# Fitting a minibinder to an anti-sigma regulatory factor

Let's begin with a phenylalanine. It sat on a helix of our target, an anti-sigma regulatory factor (Ser/Thr protein kinase) from Aquamicrobium, with an arginine one turn away and a methionine one turn in the other direction. A helical minibinder of 71 residues lay across its ring. None of the binders you will meet was made or tested; their structures and binding effects were all predicted.

Here was the target: MTINAGLKQRFEVEPLLDSIAIIQTAIDRAAAGVLDKRRLFQLNMAVEELMTNVVRHSGTSAAVEVLIQQQPDAFHVELADQGPPFDPFSQAPKPALEAGLEERPIGGLGVHLVQKMLDKVEYRREGGRNLVTLTMNLHGSEHQA

And here was the starting binder: MRYENMTKAERKKAKVELWRKILNGDEEALEEWIDTADDEDIDKFSELKRAKGGRLSLLQFLRHEYEESLQ

Folding the sequences together gives this model.
């Protein structure tokens, strides 16, 4: 079949928490019939966590570029922000609690869980931008880690 | 499924305990929830998230569910 399945969408959002819903709506539409419900849920959770980090570290109103791309064997989402260099995956976990354990504060999901929910996560710094690429394999997972 | 051999009451009790652990920072419990969430769980999250304008974290959702279970 010669129908082009390489969907590609590129758009910009403000580095605001309200932009998360815009990105997730675009992902939902692009992934319809491509990712099952669980895989889509995991991808959207990862996007929320990573975009929250972008908002926290952006320090500017400069746009965040979003690329959503389906390829024959993978579904990709890339977030590119114009903030200072920040690799969310290289941060060492910090002790959350110094007090008694009875009423431990709740942490966020954490980027370690993002890495477990997705088939691949990559960070790079390029052209003054932080780029994080999220990948879900199509045709089933080859590895579980 | 983890819950397939439980009564309805036992399944609810197990879910409430899992939520409590997660809300206290238990990462293994959170991984377990993600691994065992069924379509109903995901549908509830998606519906509540949409009702809140797309601004609902997983932890906020689980807190909501836990607090509902105490009423």
């Amino acid at each position: 079949m010669t129908i082009n399945a390489g969907l590609k969408q590129r758009f910009e959002v403000e580095p605001l928490l309200d932009s998360i819903a815009i990105i997730q709506t675009a992902i939902d539409r692009a992934a319809a019939g491509v990712l099952d419900k669980r895989r889509l849920f995991q991808l959207n959770m990862a996007v929320e966590e990573l975009m929250t980090n972008v908002v926290r570290h952006s320090g500017t109103s400069a746009a965040v570029e979003v690329l959503i791309q389906q390829q024959p064997d993978a579904f990709h989402v890339e977030l590119a922000d114009q903030g200072p260099p920040f690799d969310p995956f290289s941060q060492a976990p910090k002790p959350a609690l110094e007090a008694g354990l009875e009423e431990r504060p709740i942490g966020g999901l954490g980027v370690h869980l993002v890495q477990k929910m997705l088939d691949k996560v990559e960070y790079r710094r390029e052209g003054g931008r932080n780029l994080v690429t999220l990948t879900m394999n199509l045709h089933g997972s080859e590895h579980q880690a | 499924m983890r819950y397939e051999n439980m009564t309805k009451a036992e399944r609810k009790k197990a879910k409430v305990e899992l939520w409590r652990k997660i809300l206290n920072g238990d990462e293994e419990a959170l991984e377990e929830w993600i691994d065992t969430a069924d379509d109903e769980d995901i549908d509830k999250f998606s519906e509540l998230k949409r009702a809140k304008g797309g601004r609902l974290s997983l932890l906020q959702f689980l807190r909501h569910e836990y607090e509902e279970s105490l009423q």

That phenylalanine was the target's F41, and the binder surrounded it with W33, I42 and F45. From binder helix 2, L30, E31 and I34 covered a neighboring target patch made of L109, L113, K116 and M117, while helix 4 reached the target loop around I106. Salt bridges joined binder E31, D43 and R55 to target K116, K37 and D18, respectively. A script chose the mutations, and each variant was built on the best design so far and compared with it.

## Helix 3 and the edge of helix 1

The first mutation was K49R, in binder helix 3, and its predicted effect was a looser hold on the target. The lysine had made a hydrogen bond to target Q24, and so did the arginine. With both the charge and the partner preserved, the contacts offered no explanation, and the lysine stayed.

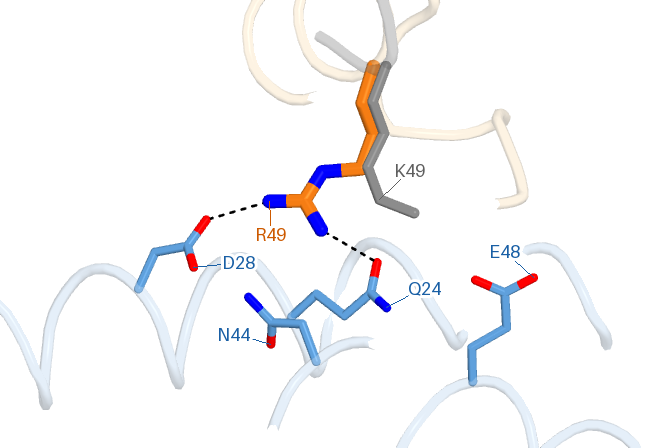
Binder K49R near target Q24, D28, N44 and E48, with the old side chain in gray, the new one in orange and target residues in blue. The close-ups each come from a single predicted structure, whose polar contacts are dashed; the description keeps to bonds found in a majority of the models.

Modeling suggested that, with L23A in helix 1, the binder retained its affinity. The leucine had only grazed target R104, and the alanine had no lasting contact. Elsewhere, binder E27 found a hydrogen bond to target H112, and binder D39 and D43 settled against target K37. Position 23 apparently contributed little, and the mutation was not kept.

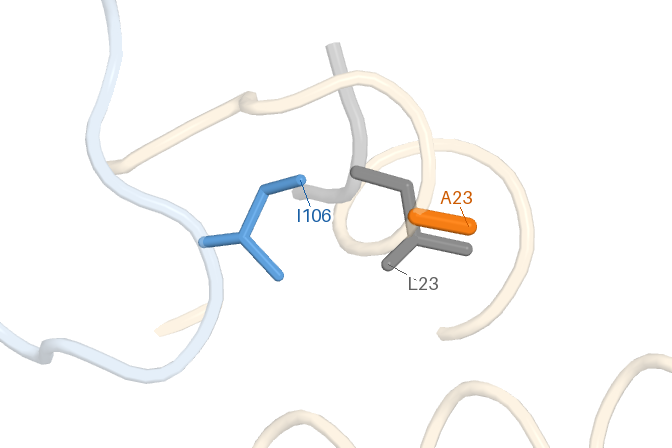
Binder L23A, shown with target I106.

Pairing L23F with F45I made for a worse predicted binder. The new phenylalanine reached target L101, but the pose shifted, and position 45 in helix 3, which had rested on both F41 and M45 of the target, now met only F41. A short, branched isoleucine may not span what an aromatic ring can, though either mutation could have been responsible.

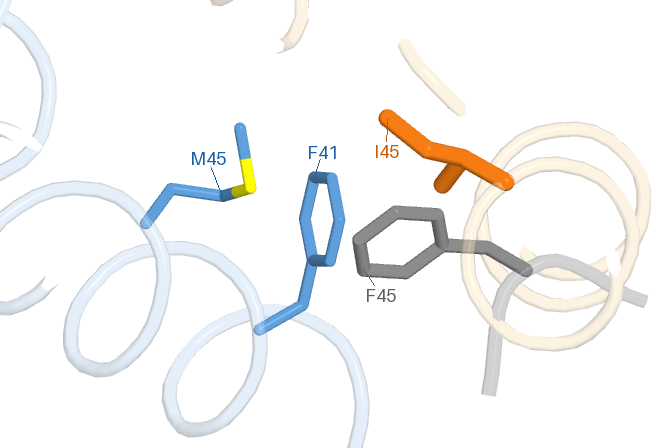
Binder F45I beside target F41 and M45.

L23M together with D43R presumably left the binder inferior to the best design so far. The methionine made no regular contact, and the arginine gave up the salt bridge that binder D43 had formed with target K37. Placing a positive charge near that lysine was the likelier problem, since trimming position 23 had mattered so little, but D43R was never tried alone.

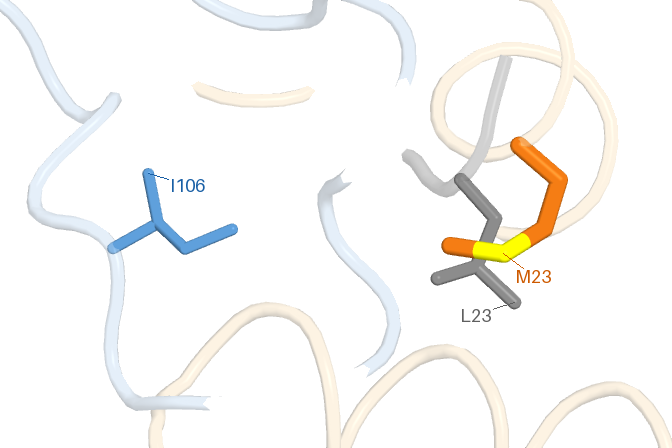
Binder L23M, shown with target I106.

## Helix 2 and the polar flank

Now to helix 2, where I34Q gave a complex that was likely looser. The isoleucine had lain against target L113 and M117. Glutamine kept M117 and the backbone hydrogen bond to target R38, but lost L113, and a new contact between binder S57 and target I106 did not make up the difference. I would infer that a polar amide suited this greasy patch poorly.

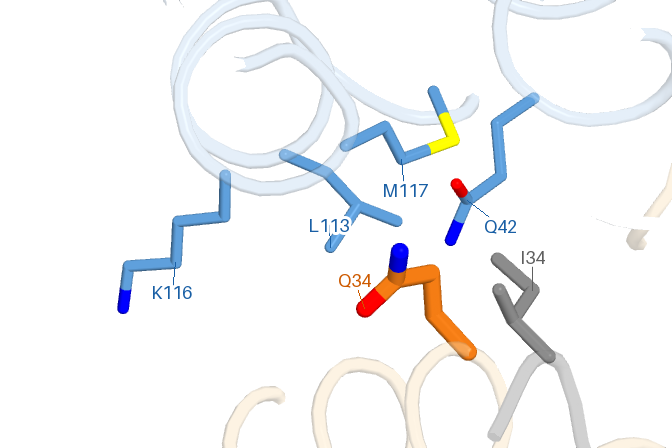
Binder I34Q among target Q42, L113, K116 and M117.

Next came E4D with S46A, and the predicted hold was neither tighter nor looser. Binder position 4, in a loop, and position 46, in helix 3, had no consistent contact with the target before or after. The salt bridge from binder E31 to target K116 disappeared at no apparent cost, which suggested it was not essential. We still had the starting design.

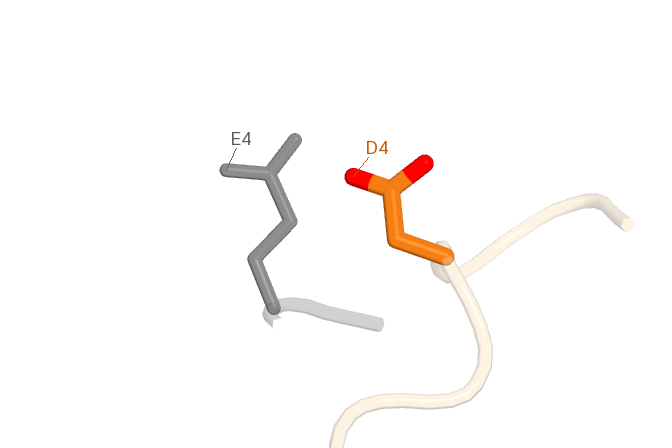
Binder E4D, with the old binder laid onto the new pose and no target residue close enough to draw.

With K49V, the modeling indicated that the binder lost affinity. Valine could not replace the lysine's hydrogen bond and merely brushed target Q24. The pose moved, bringing binder D39 and D43 against target K37 and binder R50 into a salt bridge with target D28. Those additions were not enough, perhaps because a short hydrocarbon was a poor match for this polar flank.

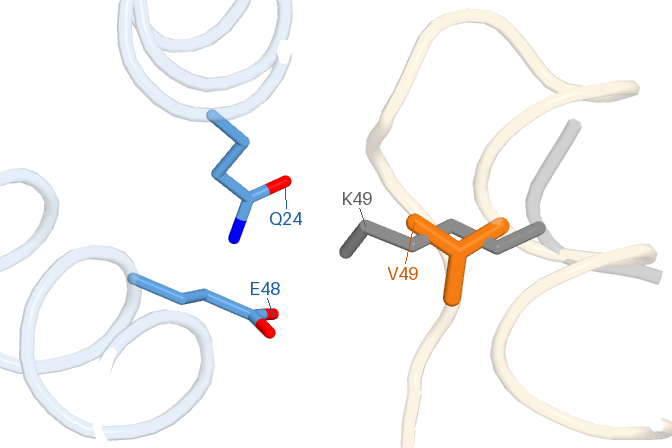
Binder K49V near target Q24 and E48.

The combination of M1S and I34L made for a better predicted binder, and it became the best design so far. Position 1 stayed clear of the target. Leucine 34 held on to target L113 and M117, while its backbone hydrogen bond moved from target R38 to Q42. In the shifted pose, binder E27, L30 and D39 gained contacts with target A96, L97 and K37, respectively. Binder K49 traded target Q24 for a salt bridge with E48, and binder L58 left target M45.

Leucine branches farther from the backbone than isoleucine and sits more comfortably in a helix, so it may have let helix 2 settle differently. That is a plausible reading, though no variant separated the two mutations.

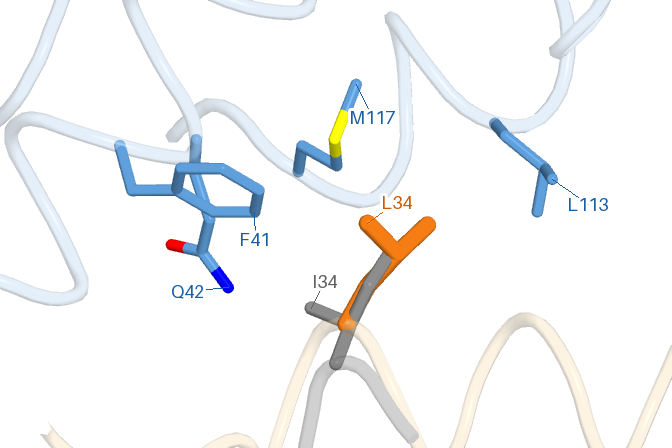
Binder I34L among target F41, Q42, L113 and M117.

On this new background, K49Y presumably made the binder far inferior. The tyrosine lay against target Q24 and hydrogen-bonded to it, but the salt bridge to target E48 was gone. Binder E27 also lost target A96, and binder R55 and S57 lost target I106. Arginine, valine and tyrosine had now all fallen short of lysine. Charge alone could not account for that, so the lysine's slim, flexible shape may have mattered too.

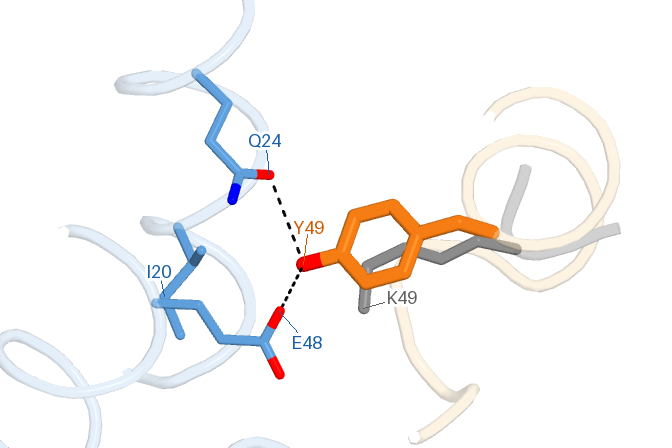
Binder K49Y near target I20, Q24 and E48.

## Helix 2 beside the target's R38 and K116

The complex bearing D35L was likely tighter, and this mutation was carried forward. The binder's aspartate had made a backbone hydrogen bond to target R38. The leucine made only glancing contact with target R38, Q42 and K116, and binder S57 came away from target I106. The contacts did not explain the gain. Possibly leucine favored the helix, or was easier to shield from water than a carboxylate.

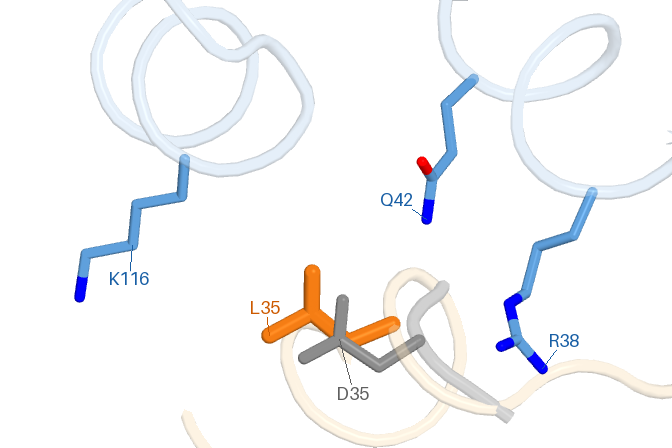
Binder D35L near target R38, Q42 and K116.

Then we had I22R with E31A, for which the predicted hold was looser. In helix 1, arginine 22 lost the isoleucine's faint contact with target L97. In helix 2, E31 had leaned on target L113 and K116 and formed a salt bridge with the latter, whereas alanine scarcely reached either. Binder E28 took over the bridge to K116, and binder R55 lost its own to target D18. Thinner packing at position 31 may have hurt, though I22R could have shared the blame.

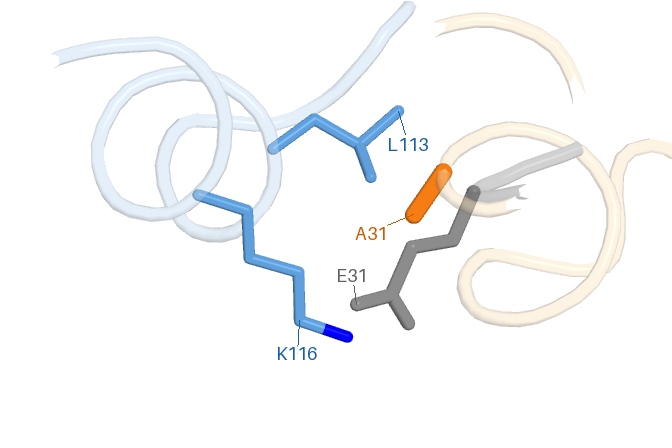
Binder E31A beside target L113 and K116.

Modeling suggested that the binder kept about the same affinity upon L35K. The leucine's light contacts gave way to a backbone hydrogen bond with target R38. If lysine could stand in for leucine, even near the target's positive R38 and K116, the earlier gain probably owed more to removing aspartate than to adding a hydrophobic contact. The leucine remained.

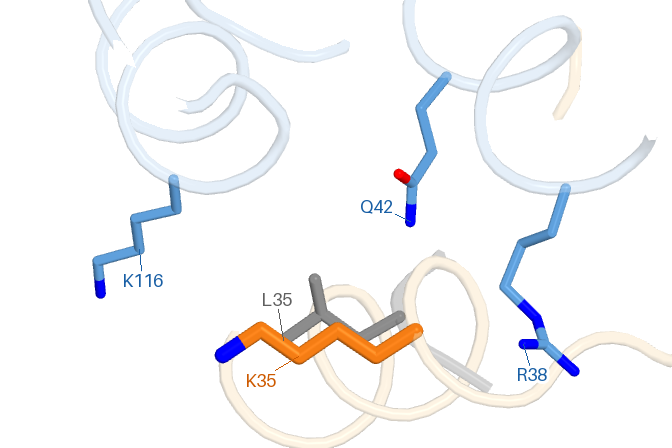
Binder L35K near target R38, Q42 and K116.

D26E combined with L34D made for a worse binder in the prediction. Loop position 26 lost its slight contact with target L97. Aspartate 34 looked busy, with a salt bridge and backbone hydrogen bond to target R38, a hydrogen bond to Q42 and contact with M117, but it no longer touched L113. As the pose shifted, binder L58 reached target L113 while binder E31 left it, and binder D39 left target K37. Binder R55 displaced K49 at target E48, and K49 returned to target Q24. Although two mutations were involved, the result echoed I34Q: polar bonds seemed a poor exchange for hydrophobic packing here.

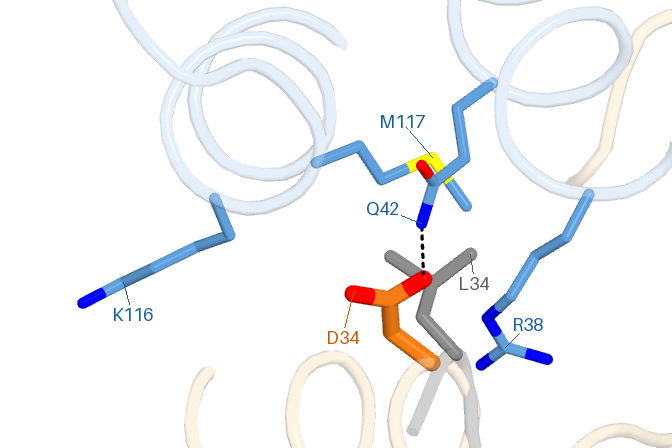
Binder L34D near target R38, Q42, K116 and M117, with the old binder laid onto the new pose.

## The aromatic contact on helix 3

With E28A and F45Y, the binder was presumably on par with the best design so far. Binder position 28, in helix 2, had no stable contact in either form. The tyrosine covered target F41 and M45 as the phenylalanine had, and binder L58 regained target M45. The pair was not kept.

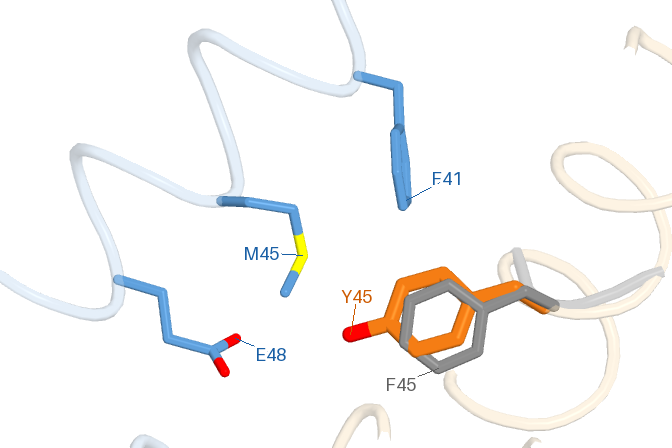
Binder F45Y, from the variant that also carried E28A, beside target F41, M45 and E48.

F45Y alone gave a complex that was likely no different either. Again the ring lay on target F41 and M45, so the added hydroxyl seemed to be tolerated without contributing anything. The phenylalanine stayed.

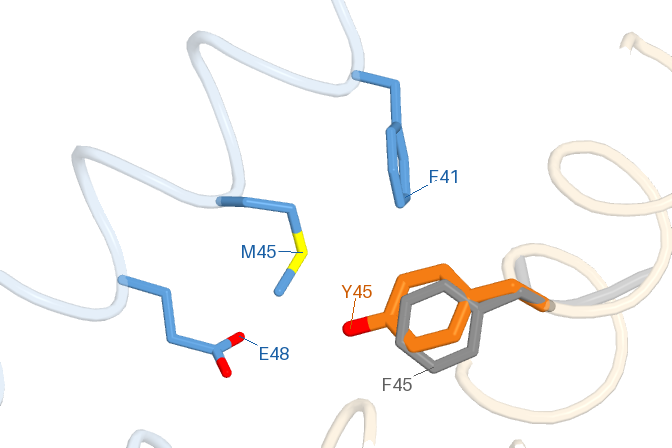
Binder F45Y as a single mutation, beside target F41, M45 and E48.

## The target's L113 and M117 patch

We returned to helix 2 with E31L. Its predicted effect was a tighter hold, and it joined the best design so far. Leucine gave up the salt bridge but still packed against target L113 and K116. Remember that a lysine has a long hydrocarbon stem, which, beside L113, could offer a leucine a good resting place. Alanine had presumably been too small to use it.

The surroundings adjusted as well. Binder E27 hydrogen-bonded to target H112, binder L58 met target M45, and binder R55 lost its bridge to target D18. Binder L34 left target L113 and now lay on L109 and M117.

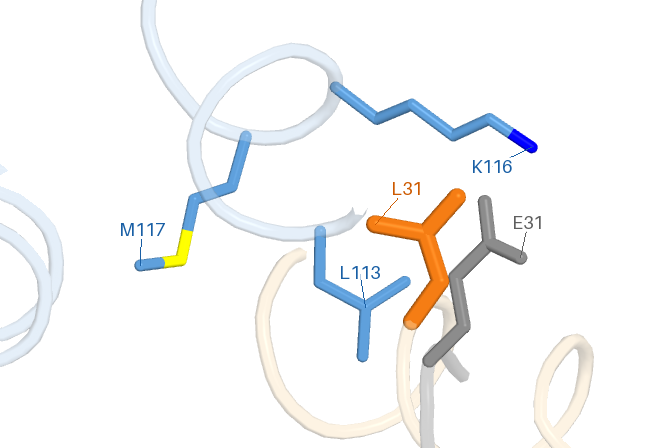
Binder E31L beside target L113, K116 and M117.

Upon L34E with L35F, the modeled binder lost a great deal of affinity. Glutamate 34 kept the backbone hydrogen bond to target Q42 and the contact with M117, but lost L109. Phenylalanine 35 kept what the leucine had by then, a backbone hydrogen bond to target R38 and contact with M117. Binder R55 and L59 picked up target I106 and L97, while binder L58 lost target M45. I suspect the charge at position 34, given the other polar replacements there, but the bulky phenylalanine could not be ruled out.

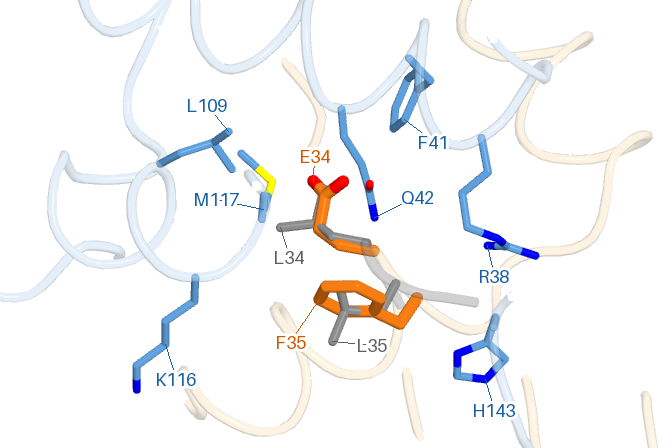
Binder L34E and L35F among target R38, F41, Q42, L109, K116 and M117.

## What the target wanted

The best design overall carried M1S, E31L, I34L and D35L. It was predicted to bind far better than the starting design, with a confidently modeled interface.

Here was its sequence: SRYENMTKAERKKAKVELWRKILNGDEEALLEWLLTADDEDIDKFSELKRAKGGRLSLLQFLRHEYEESLQ

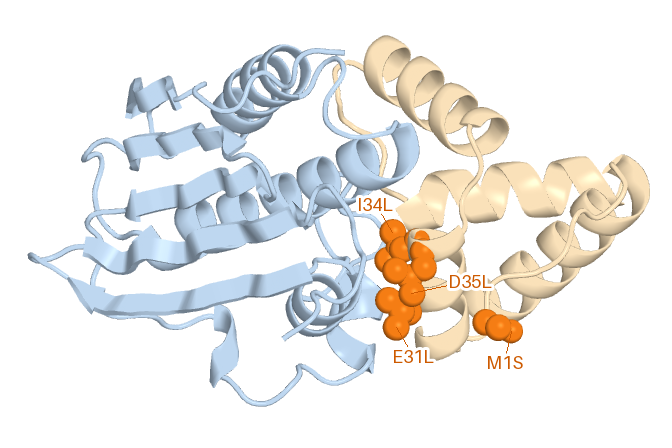
The whole final complex, with the target in pale blue, the binder in pale orange and the side chains that differ from the start as orange spheres.

The predictions favored a hydrophobic face on binder helix 2, with L30, L31 and L34 covering the target's L109, L113, M117 and the stem of K116. At binder position 35, leucine beat aspartate, and lysine did about as well as leucine. Around target F41, the binder kept W33, I42 and an aromatic ring at position 45, where phenylalanine or tyrosine also reached target M45, as did binder L58.

At the edges, the favored design kept binder D43 opposite target K37 and binder K49 opposite target E48, and its E27 hydrogen-bonded to target H112. The binder's loop at positions 55 to 57 lay along target P105, with hydrogen bonds between the backbones, and binder Q60 bonded to the backbone of target E102, although no mutation probed those positions.

The predictions argued against polar or charged side chains at binder position 34, and against arginine, valine or tyrosine at 49. More tentatively, because they came in pairs with other mutations, they disfavored alanine at 31, arginine at 43 and isoleucine at 45. Above all, they favored covering the target's hydrophobic patch with leucines, even at the price of a salt bridge.